# Shaping a minibinder against an RNA polymerase sigma subunit

A phenylalanine, its aromatic ring set in a glutamate-rich helix, was the most distinctive residue of this site on an RNA polymerase sigma subunit from Verrucomicrobiota.

Target sequence: MSKNAALRPWYSDMDTPAEVNATGETFLRTLAEHERWLAGYVHSLVTRPADAEDILQECKIVLWKKFSTFQPGTHFRAWARTIALHQILNYRRAEQRRPWSTLEREFIEAVAAEIDRRSDHLDRRAEGLRACLRKLPEAHRAIVVWRYYEDCDIAAIAARSGRTEEAVYRLLSRIRVALNDCINRRLGSVAPA

Starting minibinder, 63 residues: MEEFIKRLERLRDGRPPEQLRGIYDILIEWARKHPEALEPLEEFLKQPLRMERLYYAVFPDDR

The two are predicted to dock like this:
């Protein structure tokens, strides 16, 4: 099942091929240095993992489009944080589960500031869990989301997925083992004591 | 509000992943400063609870 046969990359409106290649390489390198932090930042502030991944992709697109305005020699993380927070606040407003208030905005900004302050002390298992969730097949990730993020019981998941309850139970067990193994492999590649 | 804060303190003082502990600290601070914000704070609490549930499902020995 491939729904992404041929992806079109976002193209820059740069003036020359040499400028496009140099700017693109610099952006990709800079983004790679900060992508782990950016993903953790977004996932910490967005409830649903699928929504967090969508917002993260939108952040990367906006960062690319605005990269020409980024001043070399300034802190990329601070600049990217501003852009990411704007995207997150727009997402939370667009959900429209309740009207935004000044207090709710101030609360989200305070949480975002604390998450950024603590980014140098990331829980390695929690970070690994997010990374390993992204590696799951889409059907398996959907079942995890239903079970743990939407609080669906086994019977509801079985009905939604066209599986028996026993099959869902066994699949969730296999997924938890796979996640555990994936996370431990990431942690086990750390340098010796 | 007092019951909400006590619930947050129990979650923080258990053994949550380190990132979630920091979020609980922020929630407690805001609940004490802004008791009128109970509804948005309760809604935000759902995020760390869901992460905690999955975490302990994957690492049950950490409970």
């Amino acid at each position: 099942m491939s729904k992404n046969a041929a992806l079109r990359p976002w193209y820059s409106d740069m003036d020359t091929p040499a400028e496009v290649n140099a700017t693109g390489e610099t952006f990709l390198r800079t983004l790679a240095e900060h992508e782990r932090w950016l993903a953790g930042y977004v996932h910490s502030l967005v409830t649903r993992p699928a929504d967090a991944e969508d917002i993260l992709q939108e952040c990367k697109i906006v960062l690319w489009k605005k990269f020409s305005t980024f001043q070399p020699g300034t802190h990329f993380r601070a600049w990217a944080r501003t852009i990411a927070l704007h995207q997150i606040l727009n997402y939370r407003r667009a959900e429209q589960r309740r009207p935004w208030s000044t207090l709710e905005r101030e609360f989200i900004e305070a949480v975002a500031a604390e998450i950024d302050r603590r980014s140098d002390h990331l829980d390695r298992r929690a970070e690994g869990l997010r990374a390993c969730l992204r590696k799951l097949p889409e059907a398996h990730r959907a079942i995890v989301v239903w079970r743990y993020y939407e609080d669906c019981d086994i019977a509801a998941i079985a009905a939604r997925s066209g599986r028996t309850e026993e099959a869902v139970y066994r699949l969730l067990s296999r997924i938890r083992v796979a996640l555990n193994d994936c996370i431990n492999r990431r942690l086990g590649s750390v340098a010796p004591a | 509000m007092e019951e909400f804060i006590k619930r947050l303190e129990r979650l923080r003082d258990g053994r949550p992943p380190e990132q979630l502990r920091g979020i609980y600290d922020i929630l407690i601070e805001w609940a004490r400063k802004h008791p009128e914000a109970l509804e948005p704070l309760e809604e935000f609490l759902k995020q760390p609870l869901r992460m905690e549930r999955l975490y302990y499902a994957v690492f049950p020995d950490d409970r």

All structures and binding effects here were computed, and only experiments could confirm them. Each round mutated the running best, initially the starting binder, and was judged against it.

## Helix 2, its leading loop and helix 3

Round 1 changed Pro17 to Lys in the binder's loop before helix 2, and computed binding went down. Proline restrains a backbone, so lysine may have loosened the loop. However, neither design could be placed reliably on the target, leaving no contacts to support that idea. Proline stayed.

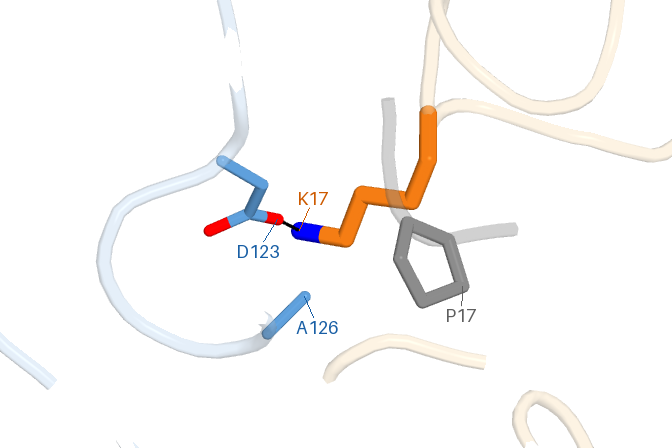
Pro17 to Lys, with the old side chain in gray, the new one in orange and target residues Asp123 and Ala126 in blue. The close-ups each come from a single predicted structure, whose polar contacts are dashed; the text follows the consensus of the predictions, so the two can differ.

In round 2, Glu18 to Arg in helix 2 left computed binding about the same. The binder's placement remained uncertain, so this charge reversal revealed little and was not kept.

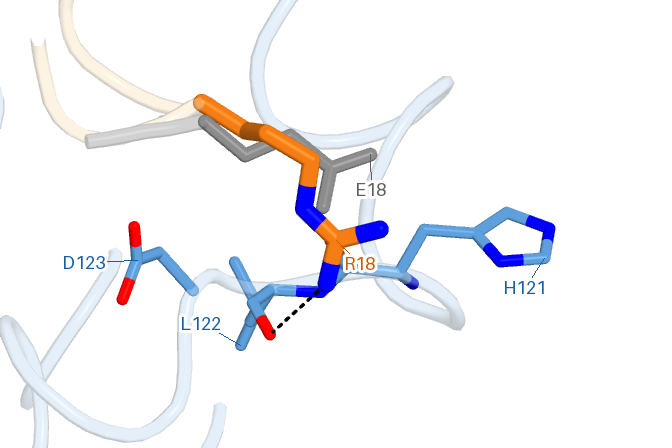
Glu18 to Arg, with target His121, Leu122 and Asp123.

Round 3 tried Tyr55 to Asp in helix 3, which was expected to hurt. A broad aromatic ring gave way to a short acid, but without a dependable complex, no particular contact could be blamed. Tyrosine was retained.

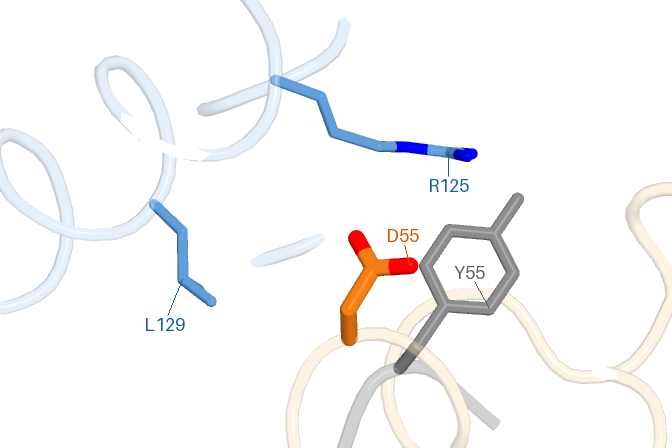
Tyr55 to Asp, with target Arg125 and Leu129.

Round 4 combined Glu18 to Gln in helix 2 with Phe44 to His in helix 3. Computed binding fell, and both were discarded. One removed a charge and the other made a ring more polar, but their effects could not be separated, and the binding geometry was still unresolved.

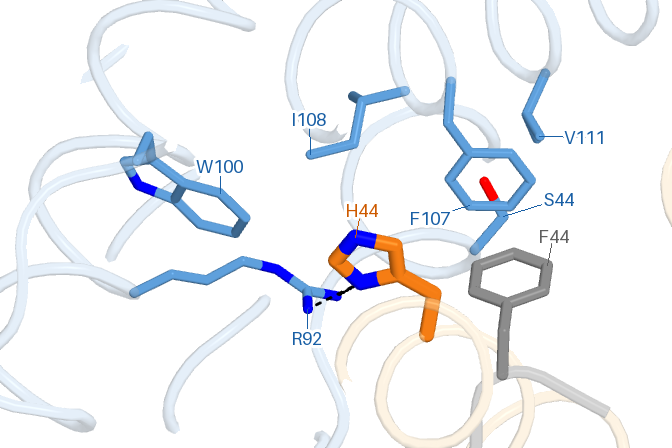
Phe44 to His, with target residues including Arg92, Phe107 and Ile108.

Pro40 to Leu, in helix 3, raised computed binding in round 5. For the first time the binder took a well-defined position, with Leu40 resting against target Glu104 and Phe107. Leucine offers more nonpolar surface than proline and generally suits a helix better, so either property may have contributed. This design became the running best.

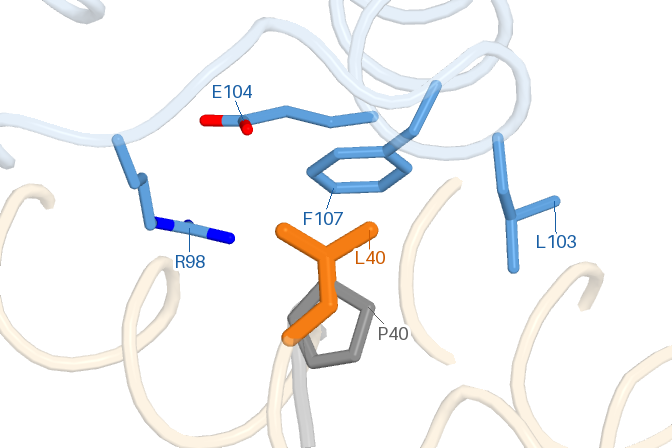
Pro40 to Leu, with target Arg98, Leu103, Glu104 and Phe107.

## Around target Arg130 and the Val46 loop

Round 6 changed Met51 to Glu in helix 3, a mutation expected to help. Methionine had lain against target Leu129, whereas glutamate formed a salt bridge with neighboring Arg130, a plausible source of the gain. Elsewhere, binder Ile23 met target Glu114, binder Ile26 met target Phe107, and binder Tyr55 hydrogen-bonded to target Arg125, while binder Arg53 left target Tyr148. Glu51 was carried forward.

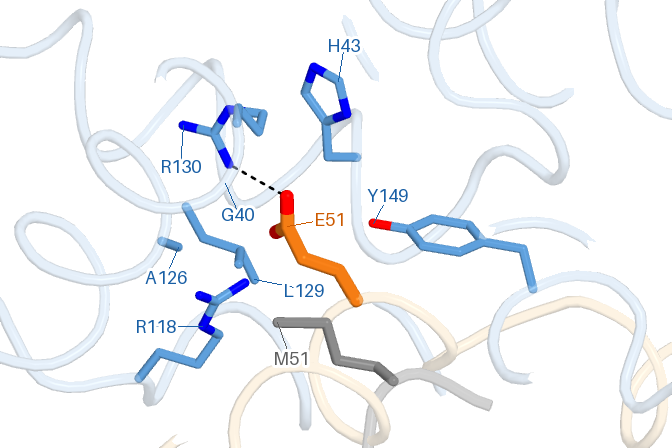
Met51 to Glu, with target residues including His43, Leu129 and Arg130.

Round 7 paired Glu43 to Asp with Gln47 to Ile, both in helix 3, and computed binding went up. Glu43 had hydrogen-bonded to target Gln96, while the shorter aspartate only grazed target Thr47 and Arg92. Gln47 had touched and hydrogen-bonded to target Thr47; isoleucine gave up that bond but spread across target Ser44, Leu45, Val46 and Thr47.

The broader packing may have outweighed the losses, which included contacts made by binder Ile23 and Tyr55. Neither mutation was tested alone, so the credit belonged to the pair, and both were kept.

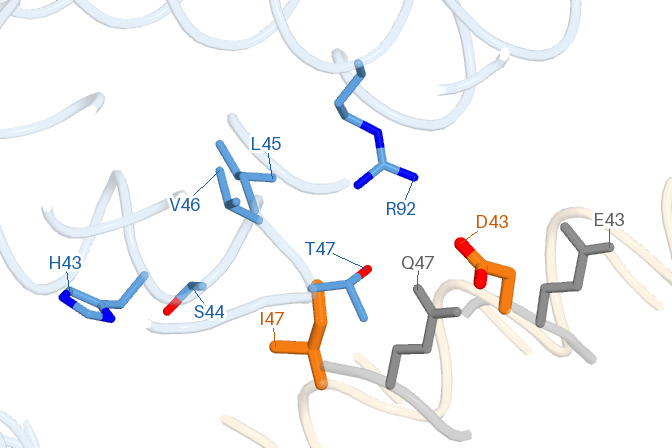
Gln47 to Ile and Glu43 to Asp, with the old binder overlaid on the new pose, beside target His43 through Thr47 and Arg92.

In round 8, Gln19 to Glu and Leu27 to Ile, both in helix 2, were together expected to help. Gln19 had merely brushed target Arg118 and Asp123. Glutamate lay against target Leu122, hydrogen-bonded to the Asp123 backbone and formed a salt bridge with Arg130. Binder position 27 touched target Phe107 before and after.

Binder Pro17 and Ile23 also gained packing, although binder Asp25 came near the similarly charged target Glu114. The new glutamate offered a tempting explanation, but its effect was not isolated. Both mutations joined the running best.

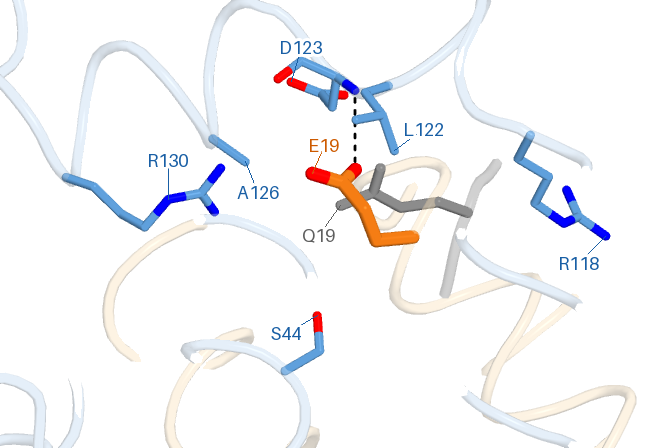
Gln19 to Glu, with target residues including Leu122, Asp123 and Arg130.

Round 9 changed Glu51 to Gln, and computed binding rose. The salt bridge to target Arg130 gave way to a hydrogen bond with the backbone of target His43. Among other shifts, binder Asp43 gained a salt bridge to target Arg92, while binder Ile23 and Ile26 left target Val111.

With binder Glu19 now paired with target Arg130, a second acid may have become redundant, making a neutral amide more useful. The value of a charge can depend on the mutations made around it. Gln51 was kept.

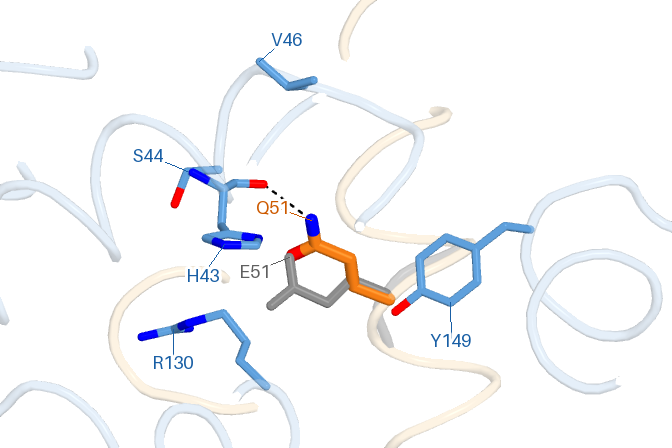
Glu51 to Gln, with target residues including His43, Ser44 and Arg130.

## Binder positions 34 and 56

His34 to Tyr, in the loop between helices 2 and 3, made little difference to computed binding in round 10. Neither ring held a lasting contact with the target, so the larger one apparently had nothing to add. Histidine stayed.

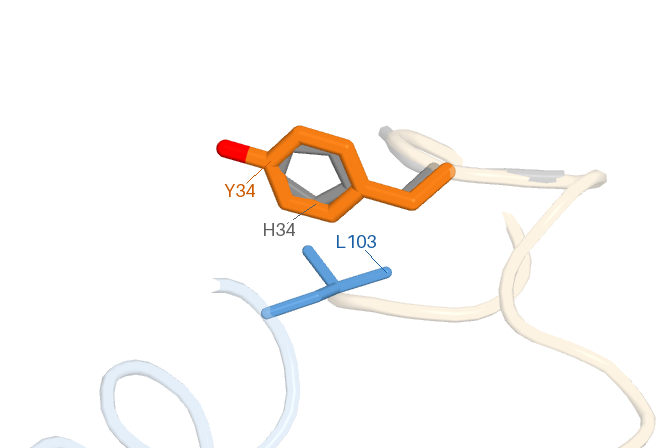
His34 to Tyr, with target Leu103.

Round 11 changed Tyr56 to Asp in helix 3, and computed binding held roughly steady. Neither residue consistently engaged the target, which probably explained why such different chemistry was tolerated. Binder Tyr55 gained packing against target Asp123 and Ala126, while binder Pro17 lost its contact with the latter. The running best was unchanged.

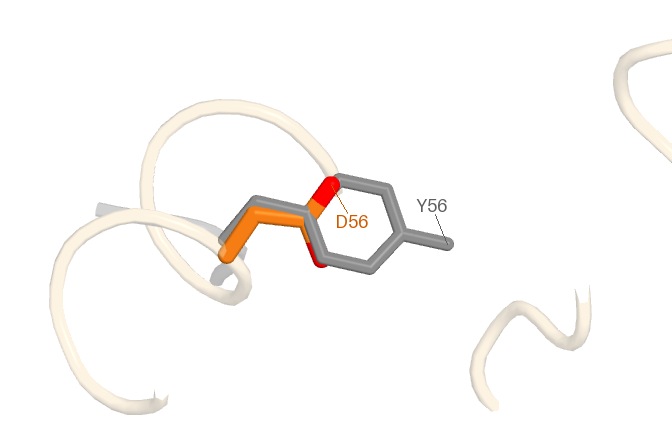
Tyr56 to Asp, with no target residue near enough to be drawn.

## Along the target from Leu103 to His121

In round 12, Ile27 to Met in helix 2 was expected neither to help nor to hurt. Both side chains touched target Phe107, as leucine had earlier, and nearby packing shifted without a net benefit. The position seemed to accept nonpolar residues of similar size but different shape. Isoleucine remained.

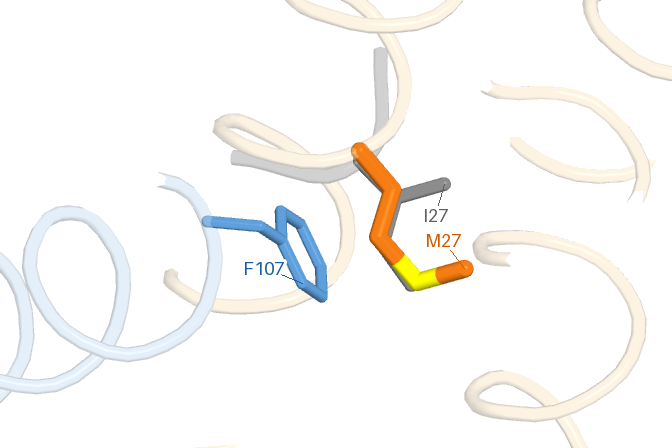
Ile27 to Met, with target Phe107.

Round 13 changed Ala37 to Val in the loop before helix 3. Computed binding dropped sharply. Both residues touched target Leu103, but binder Leu40 lost its contact with that leucine, and binder Phe44 left target Glu104. Binder Ile26 and His34 gained packing, so contacts alone did not explain the size of the drop. Valine's branched side chain may have strained a closely fitted loop, and alanine was retained.

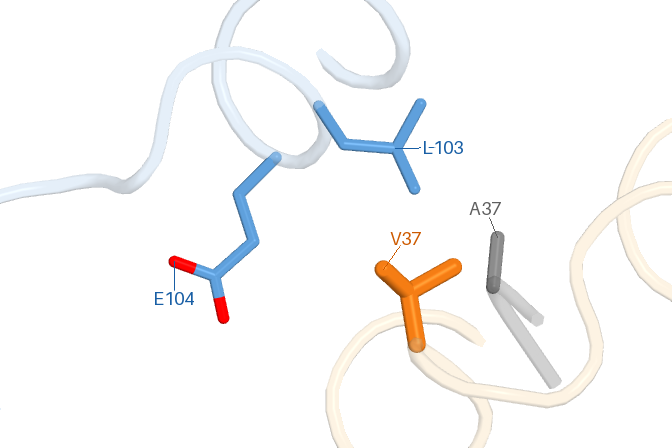
Ala37 to Val, with target Leu103 and Glu104.

Round 14 tested Glu18 to Gln alone, and it was expected to hurt. Glutamate had rested against target Arg118 and His121, forming a salt bridge with the arginine. Glutamine only skimmed those residues and target Asp123. Since the two side chains are nearly the same size, the lost charge was the likely cause, and Glu18 stayed.

Arginine had made little difference here in round 2, but that binder had no settled placement and perhaps no salt bridge to lose.

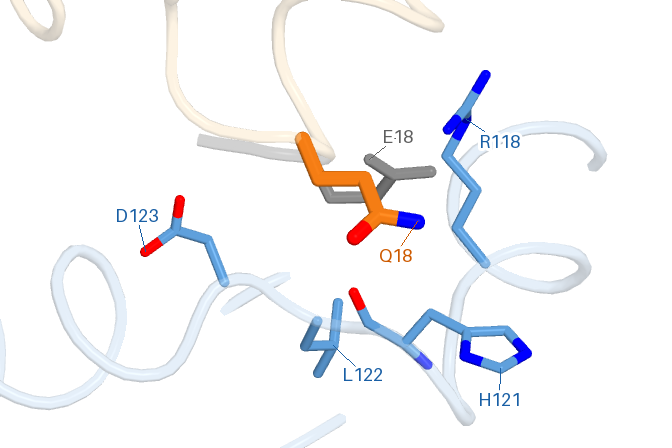
Glu18 to Gln, with target Arg118, His121, Leu122 and Asp123.

Ile26 to Tyr, in helix 2, sent computed binding steeply down in round 15. Isoleucine had fitted against target Phe107 and Glu114, whereas the mutant could no longer be positioned reliably. The long aromatic side chain may have been too bulky for the space between the helices. It was discarded.

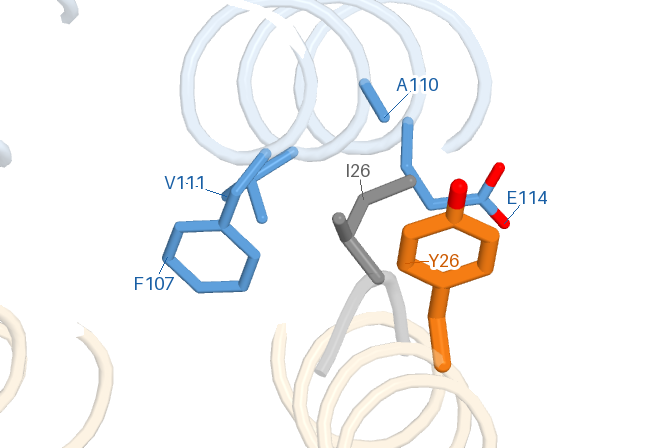
Ile26 to Tyr, with target Phe107, Ala110, Val111 and Glu114.

## The interface as a whole

The overall best emerged from round 9, with predicted binding far better than at the start. It carried Gln19 to Glu, Leu27 to Ile, Pro40 to Leu, Glu43 to Asp, Gln47 to Ile and Met51 to Gln.

Final sequence: MEEFIKRLERLRDGRPPEELRGIYDIIIEWARKHPEALELLEDFLKIPLRQERLYYAVFPDDR

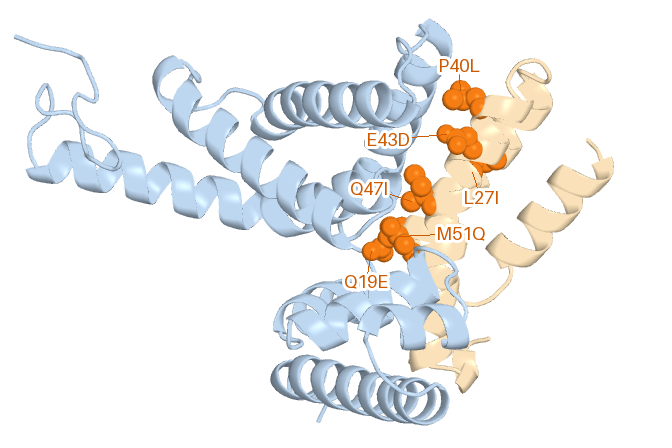
The final complex, with the target in pale blue, the binder in pale orange and side chains that differ from the start as orange spheres.

The predictions favored a closely fitted nonpolar cluster around target Leu103 and Phe107: medium-sized side chains at binder positions 26, 27, 40 and 41, aromatic Trp30 and Phe44, and a small alanine at 37. Binder Ile47 extended the packing to target Leu45 and Val46. Binder Leu54, Val58 and Phe59 covered another patch that included target Leu129, Tyr148, Leu179 and Ile183, although, like binder Trp30 and Leu41, they were never varied.

Among polar groups, the favored design had acids at binder positions 18, 19 and 43, facing target Arg118, Arg130 and Arg92 respectively, and a neutral amide at 51 once Glu19 was present. The mutations tried at 34 and 56 offered no gain. The predictions argued against restoring proline at 40, neutralizing Glu18 and, with less structural support, introducing Lys17 or Asp55. Most strongly, they disfavored the extra bulk of tyrosine at 26 and valine at 37.